Substitutions in an antibody Fv modelled against Geothrix cytochrome c

A glutamate on a helix of cytochrome c from Geothrix stood out at the modelled binding site, where both positive and negative side chains of an antibody Fv approached it. Around it lay a mixed surface of charged, polar and hydrophobic residues, contributed by helices and neighbouring loops.

Target sequence: MLRIGNAAVLPCLGSIQRALSRLLLPGWVLLAALSAPAQVAEARARTIPELKAFFQQNCTRCHGLDGSAKGPDGRRLGGLDFTKAAHEFRTLSGPASEREIRTMIRTIRKGILFGYSMPAWKDQLSQEDATLMVREILLKAETGRTIEP

Starting Fv: VH: EVQLQESGPSLVKPSQTLSLTCSVTGDSVFNGKWSWIRKFPGNKLEYMGYIFLLGTTDYHPSLKSRISITRDTSKNQYYLQLNSVTTEDTATYYCARGLLEYWGQGTSVTVSS VL: DIVLTQSPATLSVTPGDSVSLSCRASQSVSKDLHWYQQKSHESPRLLIKYASTLESGIPSRFSGSGSGTDFTLSINSVETEDFGMYFCQQTNSWPYTFGGGTKLEIK

Predicted starting complex, target first:
């Protein structure tokens, strides 16, 4: 059952391209990279402008420039419409809004359908980064307002 | 345009489970907030609960022990289940969307032996 | 729970009258108050959202005002299709609650 609605099940091409480029690193770089995993764990939390740049680079193919899941020509893209979600989210109770936020964070970091419907971003977005992305960017999205630094 | 239609039994016996279906066209039940509201005899409205976006639910505290709201995106339907009904659950039941800008036609349910 | 008290309970008018319906909240709901109309044998219909914003497709003779605890729905020059029940609803705090309603009826 791949139809969960028009937003959640369509794949995003960006994650496939990023995964392939990481698999093509030369063997010599792999030996140097044995010391490199620590820099990912050492990275400070990103700022809101840096997370907006991340959105521009990685999320707009499915979520649109403003998070509305519409392309420049008005065509429906495959991702969730955050402008609609943000509007209705403000009507939730405090406990319900916190549960939804946790689910959104998990979805961003772990993906849907093994990355085919929504890519997993846990290797590039820490828990704190995903929290800021959800609270300060995605749930504040407005139709016609480009998400930019 | 979004359309909602309730379906289910019009008569349920006390202590049984009331099960209602809301069939939705014009939008996916995955998108947004999908609610159940009931209207008692005497024109009193009660917001029973909702299911939101990625599956978060919230239920009226007086119903929390016996209510369940679920959905099936493949059928584009969402459901009300209300366990252990009494005559005080006799009402017209509505499904509604969002800030309640879209309502179903309502379905009258009587709880009686 | 936030109690919404609507007054009057019944309002008898002739077409062409202008009327105001009151909704008072037991504590502040900011502007998170909405107005619905329900005619006999119909589903409720959203009229006003967020105290004062007219829903698309609703005639301009309807207007809303207020903030905090005191809210008013006004109908300028009542028409025959306006008779029925009117409910306020708050979405500021869970659980969401409705007022008891005002019946607008022909005199």
């Amino acid at each position: 059952m791949l139809r969960i609605g028009n937003a959640a099940v369509l794949p995003c091409l960006g994650s496939i391209q990023r995964a392939l480029s990481r698999l093509l690193l030369p063997g010599w770089v792999l030996l140097a990279a044995l010391s490199a995993p620590a820099q990912v764990a050492e990275a400070r939390a990103r700022t809101i402008p840096e997370l907006k740049a991340f959105f521009q680079q990685n999320c707009t193919r499915c979520h649109g420039l403003d998070g509305s899941a519409k392309g420049p020509d008005g065509r429906r893209l495959g991702g969730l419409d955050f402008t609609k979600a943000a509007h209705e989210f403000r009507t939730l109770s405090g406990p319900a809004s916190e549960r939804e936020i946790r689910t959104m964070i998990r979805t961003i970091r772990k993906g849907i359908l093994f990355g085919y419907s929504m890519p997993a971003w846990k290797d590039q977005l820490s828990q704190e980064d995903a929290t800021l992305m959800v609270r300060e960017i995605l749930l504040k999205a407005e139709t016609g307002r480009t998400i930019e630094p | 345009e979004v359309q909602l239609q309730e379906s289910g039994p019009s008569l349920v016996k006390p202590s049984q489970t009331l099960s209602l279906t809301c069939s939705v066209t014009g939008d996916s039940v995955f998108n947004g907030k999908w609610s159940w509201i009931r209207k008692f005899p005497g024109n009193k409205l009660e917001y029973m609960g909702y299911i939101f976006l990625l599956g978060t639910t919230d239920y009226h505290p007086s119903l929390k022990s016996r209510i369940s709201i679920t959905r099936d995106t493949s059928k584009n339907q969402y459901y009300l289940q209300l366990n252990s009904v009494t005559t005080e659950d006799t009402a017209t039941y509505y499904c509604a969307r969002g800030l309640l800008e879209y309502w179903g036609q309502g379905t009258s349910v009587t709880v009686s032996s | 729970d936030i109690v919404l008290t609507q007054s009057p309970a019944t309002l008898s008018v002739t077409p062409g009258d202008s009327v105001s319906l009151s909704c008072r909240a037991s504590q502040s709901v900011s502007k998170d108050l909405h107005w619905y109309q329900q005619k006999s044998h119909e589903s409720p219909r959203l009229l006003i959202k967020y105290a004062s914003t007219l829903e698309s497709g609703i005639p301009s003779r309807f207007s809303g005002s207020g903030s905090g605890t005191d809210f008013t729905l006004s109908i300028n020059s009542v028409e025959t299709e306006d008779f029925g029940m009117y409910f306020c609803q708050q979405t500021n705090s869970w659980p969401y609650t409705f007022g008891g309603g005002t019946k607008l009826e022909i005199k």

Nothing was measured in the laboratory: every structure and outcome was computed. Residues are numbered sequentially along each chain, and binder residues are marked VH or VL. Each round started from the best design so far and was compared with it.

In the starting model, that glutamate, target E88, formed a salt bridge with VH R97 and lay near VH E101. The second VH loop ran across target L80, A85, F89, L92, E100 and M104, while the third VL loop reached target T91 and S93.

Round 1 tested VH G32->D, in the first VH loop, where the glycine grazed target E88. Binding was expected to be far weaker than that of the starting design. The complex could not be modelled with confidence. An aspartate may have crowded the loop or been repelled by target E88, but no new contacts were available to check either idea.

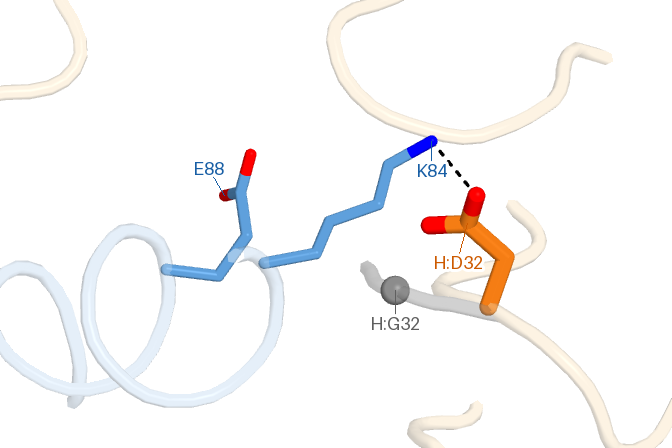
VH G32->D with target K84 and E88, showing the old side chain in gray, the new one in orange and target residues in blue. Throughout, dashed lines are the polar contacts of just the one model drawn; some don't hold up in repeat predictions, and the text doesn't count them.

Round 2 combined VH F30->Y, VH N31->Q and VL T91->I. The phenylalanine had packed against target I4, the asparagine against target K84, and the threonine had only brushed target T91. This variant was predicted to bind better, and all three substitutions were carried forward. VH Y30 lightly touched target L80, VH Q31 packed against target L80 and hydrogen-bonded to the backbone of target D81, and VL I91 packed against target T91. The longer glutamine and more hydrophobic isoleucine plausibly reached the surface better, although this round could not divide the credit.

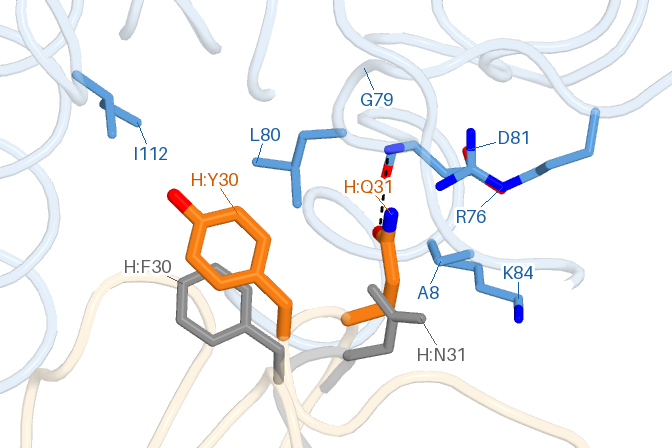
VH N31->Q and F30->Y with nearby target residues including G79, L80, D81 and K84.

Round 3 introduced VL Y96->K in the third VL loop, replacing a tyrosine that hydrogen-bonded to the backbone of target T91. The variant showed a computed gain in affinity and became the best design so far. Lysine kept the hydrogen bond. Elsewhere, VH F52, L54 and T56 gained packing against target A85, L80 and R99, respectively, while VH L53 eased away from target E100 and VL I91 from target T91. A flexible donor may have let the second VH loop settle more favorably than the rigid ring did.

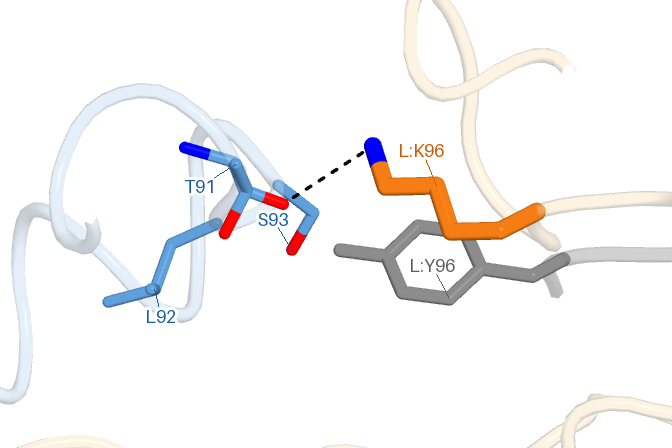
VL Y96->K with target T91, L92 and S93.

Round 4 made the reversion VL I91->T, at a point when the isoleucine touched target T91 only lightly. The model suggested lower affinity, and isoleucine was retained. Threonine made no persistent target contact, the backbone of VH T56 lost its hydrogen bond to target E100, and VH Y30 picked up target I4. Even a marginal hydrophobic contact here may have helped to orient the Fv.

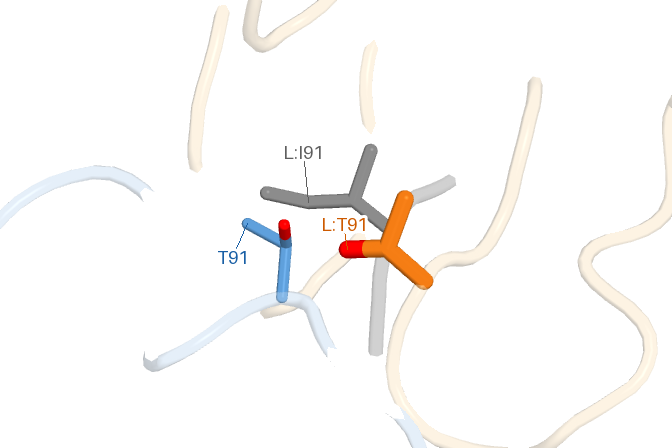
VL I91->T with target T91.

Round 5 combined VH L54->W, VH L99->H and VL K96->S. VH L54 had packed against target L80, T103 and M104, with its backbone hydrogen-bonded to target E100. VH L99, in the third VH loop, had grazed target E88 and T91, and VL K96 had bonded to the backbone of target T91. Predicted binding was greatly reduced, and the set was discarded. Tryptophan lay against target T103, T107 and I112, having left L80, M104 and E100. Histidine bonded to target H87 and packed against H87 and T91, whereas serine made no steady contact. The new contacts apparently did not compensate for those lost, but no single substitution could be blamed.

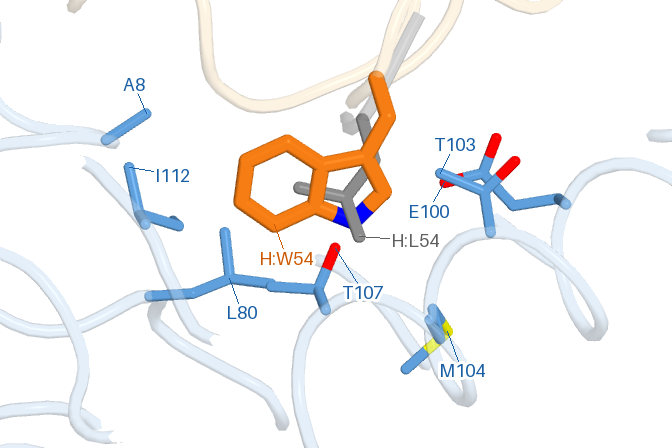
VH L54->W with target residues including L80, T103, M104, T107 and I112.

Round 6 tested VH L54->R alone, again replacing the leucine that lay against target L80, T103 and M104. Binding was expected to be far weaker than that of the best design so far, which kept its leucine. Arginine packed only against target T103, and the backbones of both VH residues 54 and 56 lost their hydrogen bonds to target E100. A long, charged side chain was probably a poor fit for this largely hydrophobic patch, despite the glutamate nearby.

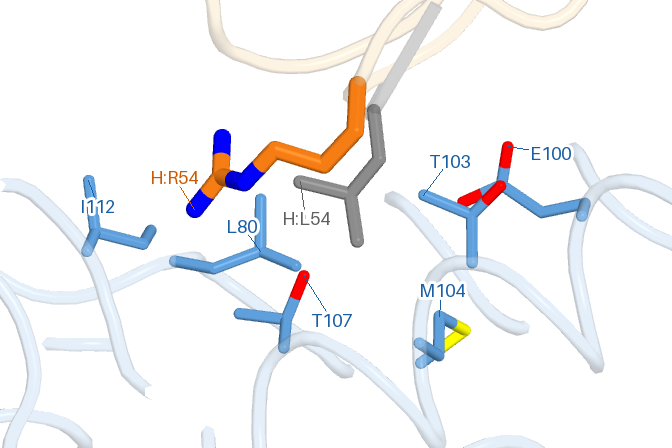
VH L54->R with target residues including L80, E100, T103 and M104.

Round 7 combined VH G32->K, L54->T and R97->F. The glycine had bordered target E88, the leucine had covered the patch around target M104, and the arginine had paired with target E88 while lying near the like-charged target K84. The variant was predicted to bind much worse and was dropped. No reliable binding geometry emerged. Substitutions at VH 32 and 54 had each been costly alone, so the result said little about phenylalanine at VH 97.

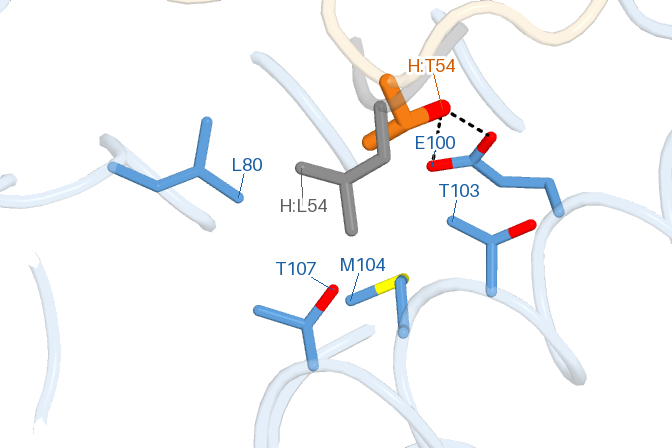
VH L54->T with target L80, E100, T103, M104 and T107.

Round 8 introduced VL Y50->D in the second VL loop, where the tyrosine skimmed target H87 and T91. Computed affinity was about equal to that of the best design so far, and the substitution was not adopted. Aspartate retained a faint contact with target H87. This peripheral position seemed to contribute little with either side chain.

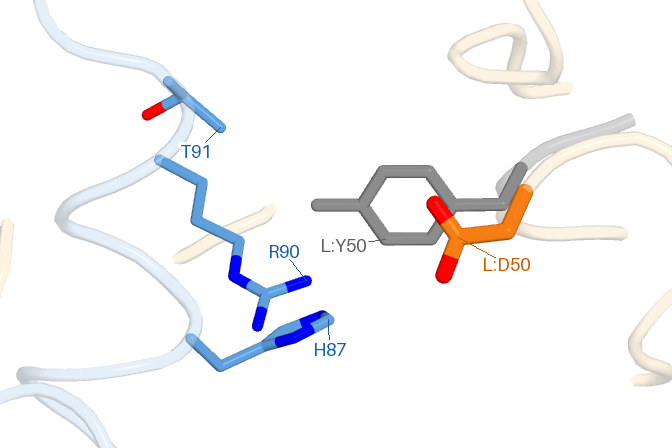
VL Y50->D with target H87, R90 and T91.

Round 9 tested VH L53->N, replacing a leucine of the second VH loop that packed against target L80 and A85. The model suggested a drop in affinity, so leucine stayed. Asparagine only grazed target A85 and E100. Hydrogen bonds were also lost between VH Q31 and the backbone of target G79, and between the backbone of VH L54 and target E100. A polar amide presumably covered the nonpolar surface less well and unsettled its neighbours.

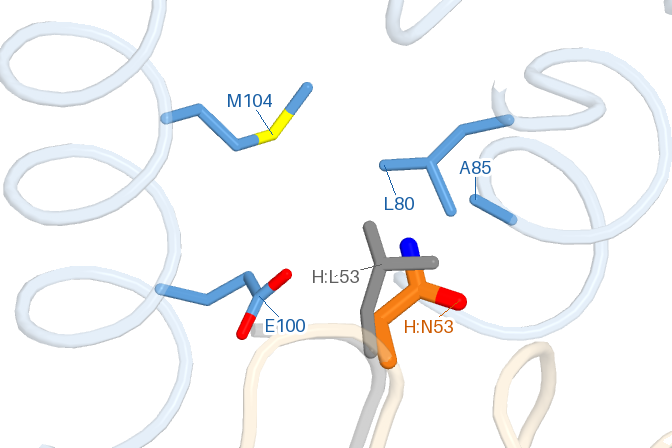
VH L53->N with target L80, A85, E100 and M104.

Round 10 combined VH F52->P, D58->G and G98->I. The phenylalanine had packed against target A85, E88, F89, L92 and E100; the aspartate had hydrogen-bonded to target S93 and rested on A96; and the glycine had lain just within reach of target E88. Predicted binding was sharply reduced, and none of the three was kept. The model gave no trustworthy placement of the Fv. Losing a central aromatic ring and constraining the loop with proline was one plausible cause, but the other substitutions could have contributed.

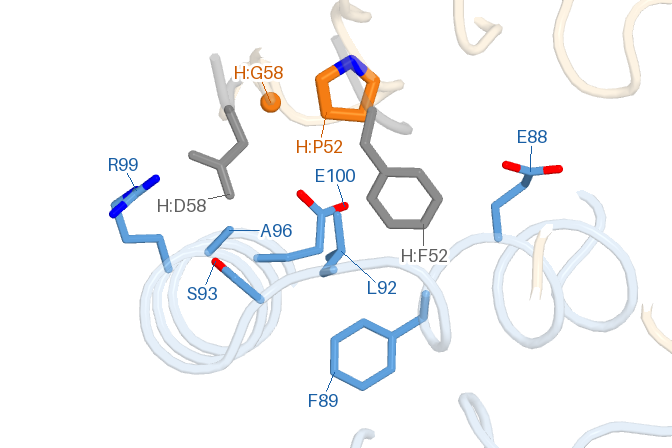
VH F52->P and D58->G with target residues including E88, F89, L92, S93 and A96.

Round 11 introduced VH K33->I. This lysine of the first VH loop packed against target E88, bonded to it through the backbone, and also hydrogen-bonded to target T91. Weaker binding was expected, and lysine was retained. Isoleucine preserved the contacts with target E88 but could not supply the bond to T91, which gained one from VL K96 instead. The backbone of VH T56 also let go of target E100. The lysine's hydrogen bond, and perhaps its positive charge beside target E88, therefore appeared useful.

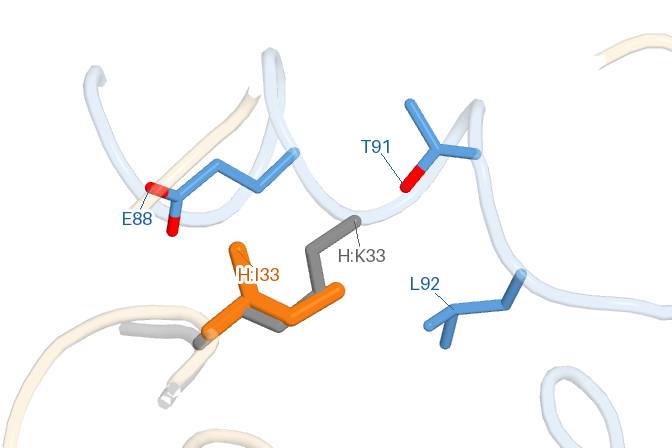
VH K33->I with target E88, T91 and L92.

Round 12 tested VH L54->A, trimming the side chain that spanned target L80, T103 and M104. The variant was predicted to bind far worse and was set aside. Alanine kept the backbone hydrogen bond to target E100 and the packing against T103, but no longer reached L80 or M104. Together with the arginine, tryptophan and threonine variants, this suggested that the patch called for a nonpolar side chain of about leucine's size and shape, although only alanine and arginine were tested alone.

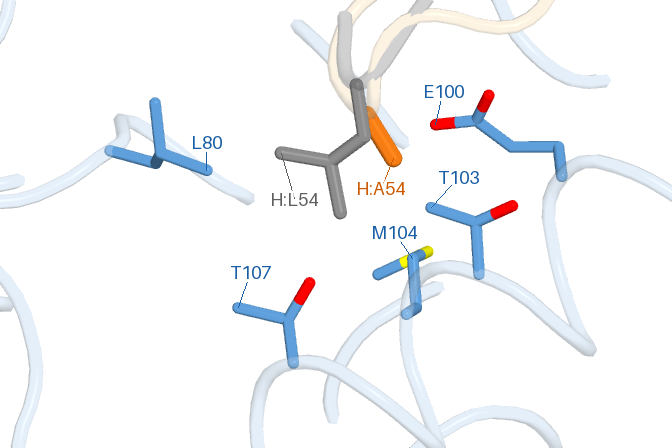
VH L54->A with target L80, E100, T103, M104 and T107.

Round 13 isolated VH D58->G, removing the aspartate that bonded to target S93 and packed against A96. The variant showed a large computed loss in affinity and was not kept. Glycine made no lasting contact, and VH T56 lost its backbone-mediated hydrogen bonds with target E100. The aspartate probably anchored this end of the loop, and glycine's flexibility may have added to the cost. Round 10 therefore could not be attributed to the proline alone.

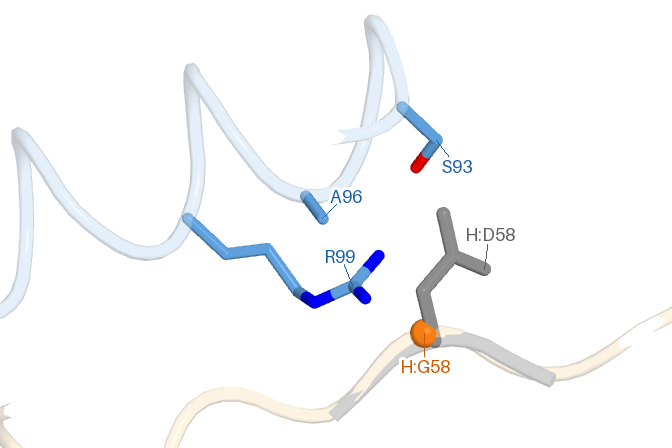
VH D58->G with target S93, A96 and R99.

Round 14 combined VH G32->N, VH T57->A and VL Y50->D. The glycine had skirted target E88, the threonine's backbone had bonded to target R99, and the tyrosine had lightly touched target H87 and T91. The model suggested much lower affinity, and the set was rejected. The bound arrangement was too uncertain to interpret. Because the VL substitution had been neutral alone, suspicion fell on the VH pair. Acidic, basic and neutral replacements of VH G32 had all accompanied this result, hinting at a need for glycine's small size or backbone freedom.

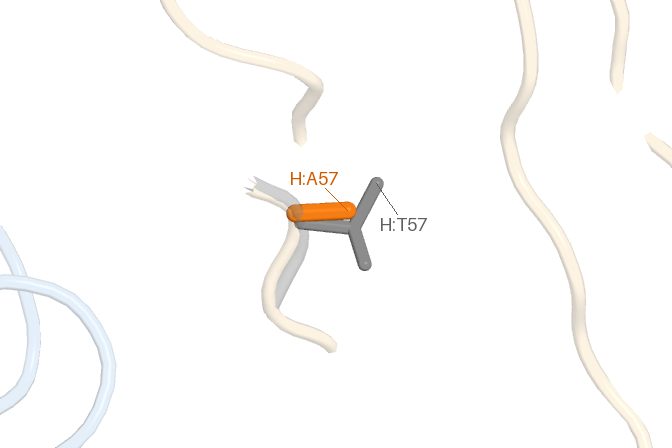
VH T57->A, with no target residue close enough to be drawn.

Round 15 introduced VL D32->Q in the first VL loop, where the aspartate had no steady contact with the target. Predicted binding was reduced, and aspartate stayed. Glutamine made no steady contact either, so the contacts did not explain the result. A longer-range attraction between the aspartate and target R90 was possible but remained conjecture.

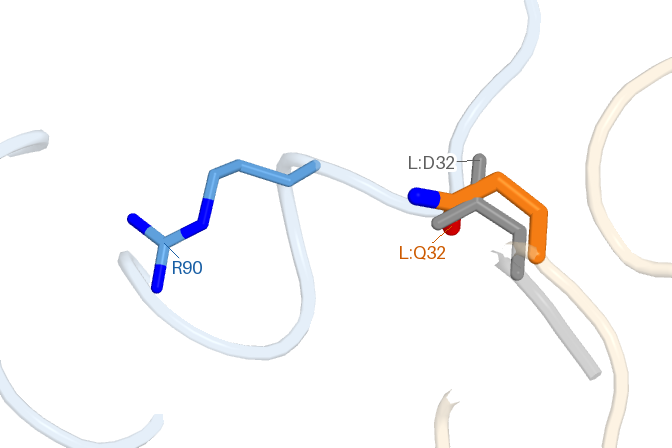
VL D32->Q with target R90.

Round 16 made the reversions VH Y30->F, VH Q31->N and VL I91->T. The tyrosine and glutamine had packed against target L80, the glutamine had also bonded to the backbone of target G79 and D81, and the isoleucine had brushed target T91. Binding was expected to be weaker, and the round 2 residues remained. Phenylalanine and asparagine made only glancing contacts, and threonine made none that persisted. The shorter amide apparently could not reach the target backbone. However, the VL reversion had been unfavorable by itself, so a separate benefit from either VH residue was not established.

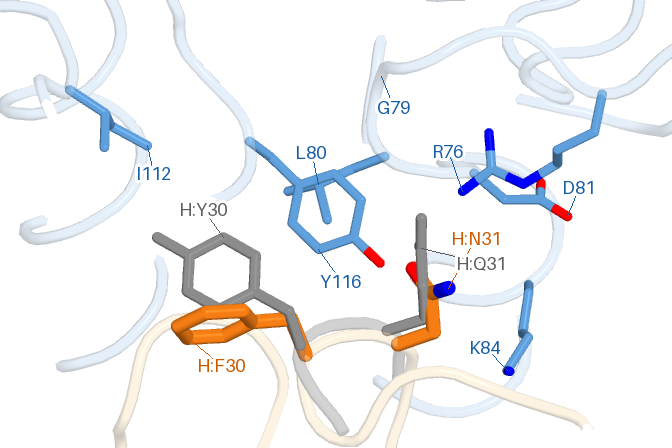
VH Q31->N and Y30->F with target residues including R76, G79, L80, D81 and K84.

Round 17 tested VH R97->H in the third VH loop, where arginine formed a salt bridge with target E88 but sat close to the positive charge of target K84. The variant was predicted to bind better and was adopted. Histidine gave up the salt bridge and instead packed against and hydrogen-bonded to target K84. VH L53 gained packing against target E100 and M104, and VH L54 against target T107, while VL W94 lost its packing against target S93. Replacing a repulsion with a hydrogen bond, using a mostly neutral side chain, probably outweighed the lost ion pair.

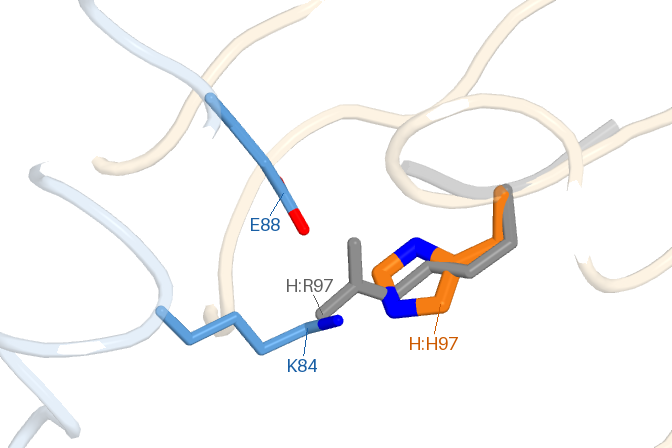
VH R97->H with target K84 and E88.

The round 17 design was the best overall. It carried VH F30->Y, N31->Q and R97->H, together with VL T91->I and Y96->K. Its interface was modelled with confidence, and it was predicted to bind far better than the starting Fv.

Final Fv: VH: EVQLQESGPSLVKPSQTLSLTCSVTGDSVYQGKWSWIRKFPGNKLEYMGYIFLLGTTDYHPSLKSRISITRDTSKNQYYLQLNSVTTEDTATYYCAHGLLEYWGQGTSVTVSS VL: DIVLTQSPATLSVTPGDSVSLSCRASQSVSKDLHWYQQKSHESPRLLIKYASTLESGIPSRFSGSGSGTDFTLSINSVETEDFGMYFCQQINSWPKTFGGGTKLEIK

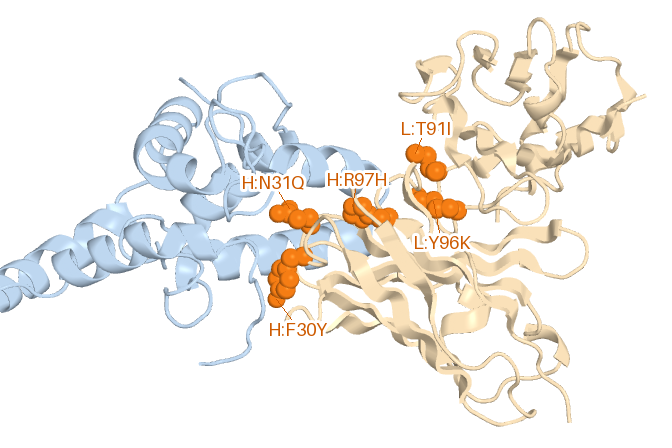
The whole final complex, with the target in pale blue, the binder in pale orange and the side chains that differ from the start as orange spheres.

Overall, the predictions favored an interface carried by the second VH loop. Leucines at VH 53 and 54 covered the hydrophobic patch formed by target L80, A85 and M104, and the aromatic VH F52, never substituted alone, lay against target F89 and L92. Beside them, VH T56 bonded to target E100, the backbone of VH T57 to target R99, and VH D58 to target S93. Loss of the bond from the backbone of VH T56 to target E100 recurred in many variants with weaker predicted binding.

Around this core, the predictions favored lysines at VH 33 and VL 96 as hydrogen-bond donors to target T91, isoleucine at VL 91, and histidine at VH 97 as a partner for target K84. VH Y30 and Q31 suited the target loop around L80, though they were supported only as part of a group. The predictions argued against giving VH 32 a side chain, making VH 53 polar, shrinking or charging VH 54, and removing the aspartate at VH 58 or VL 32. They also disfavored arginine beside target K84, even when it offered a salt bridge to target E88.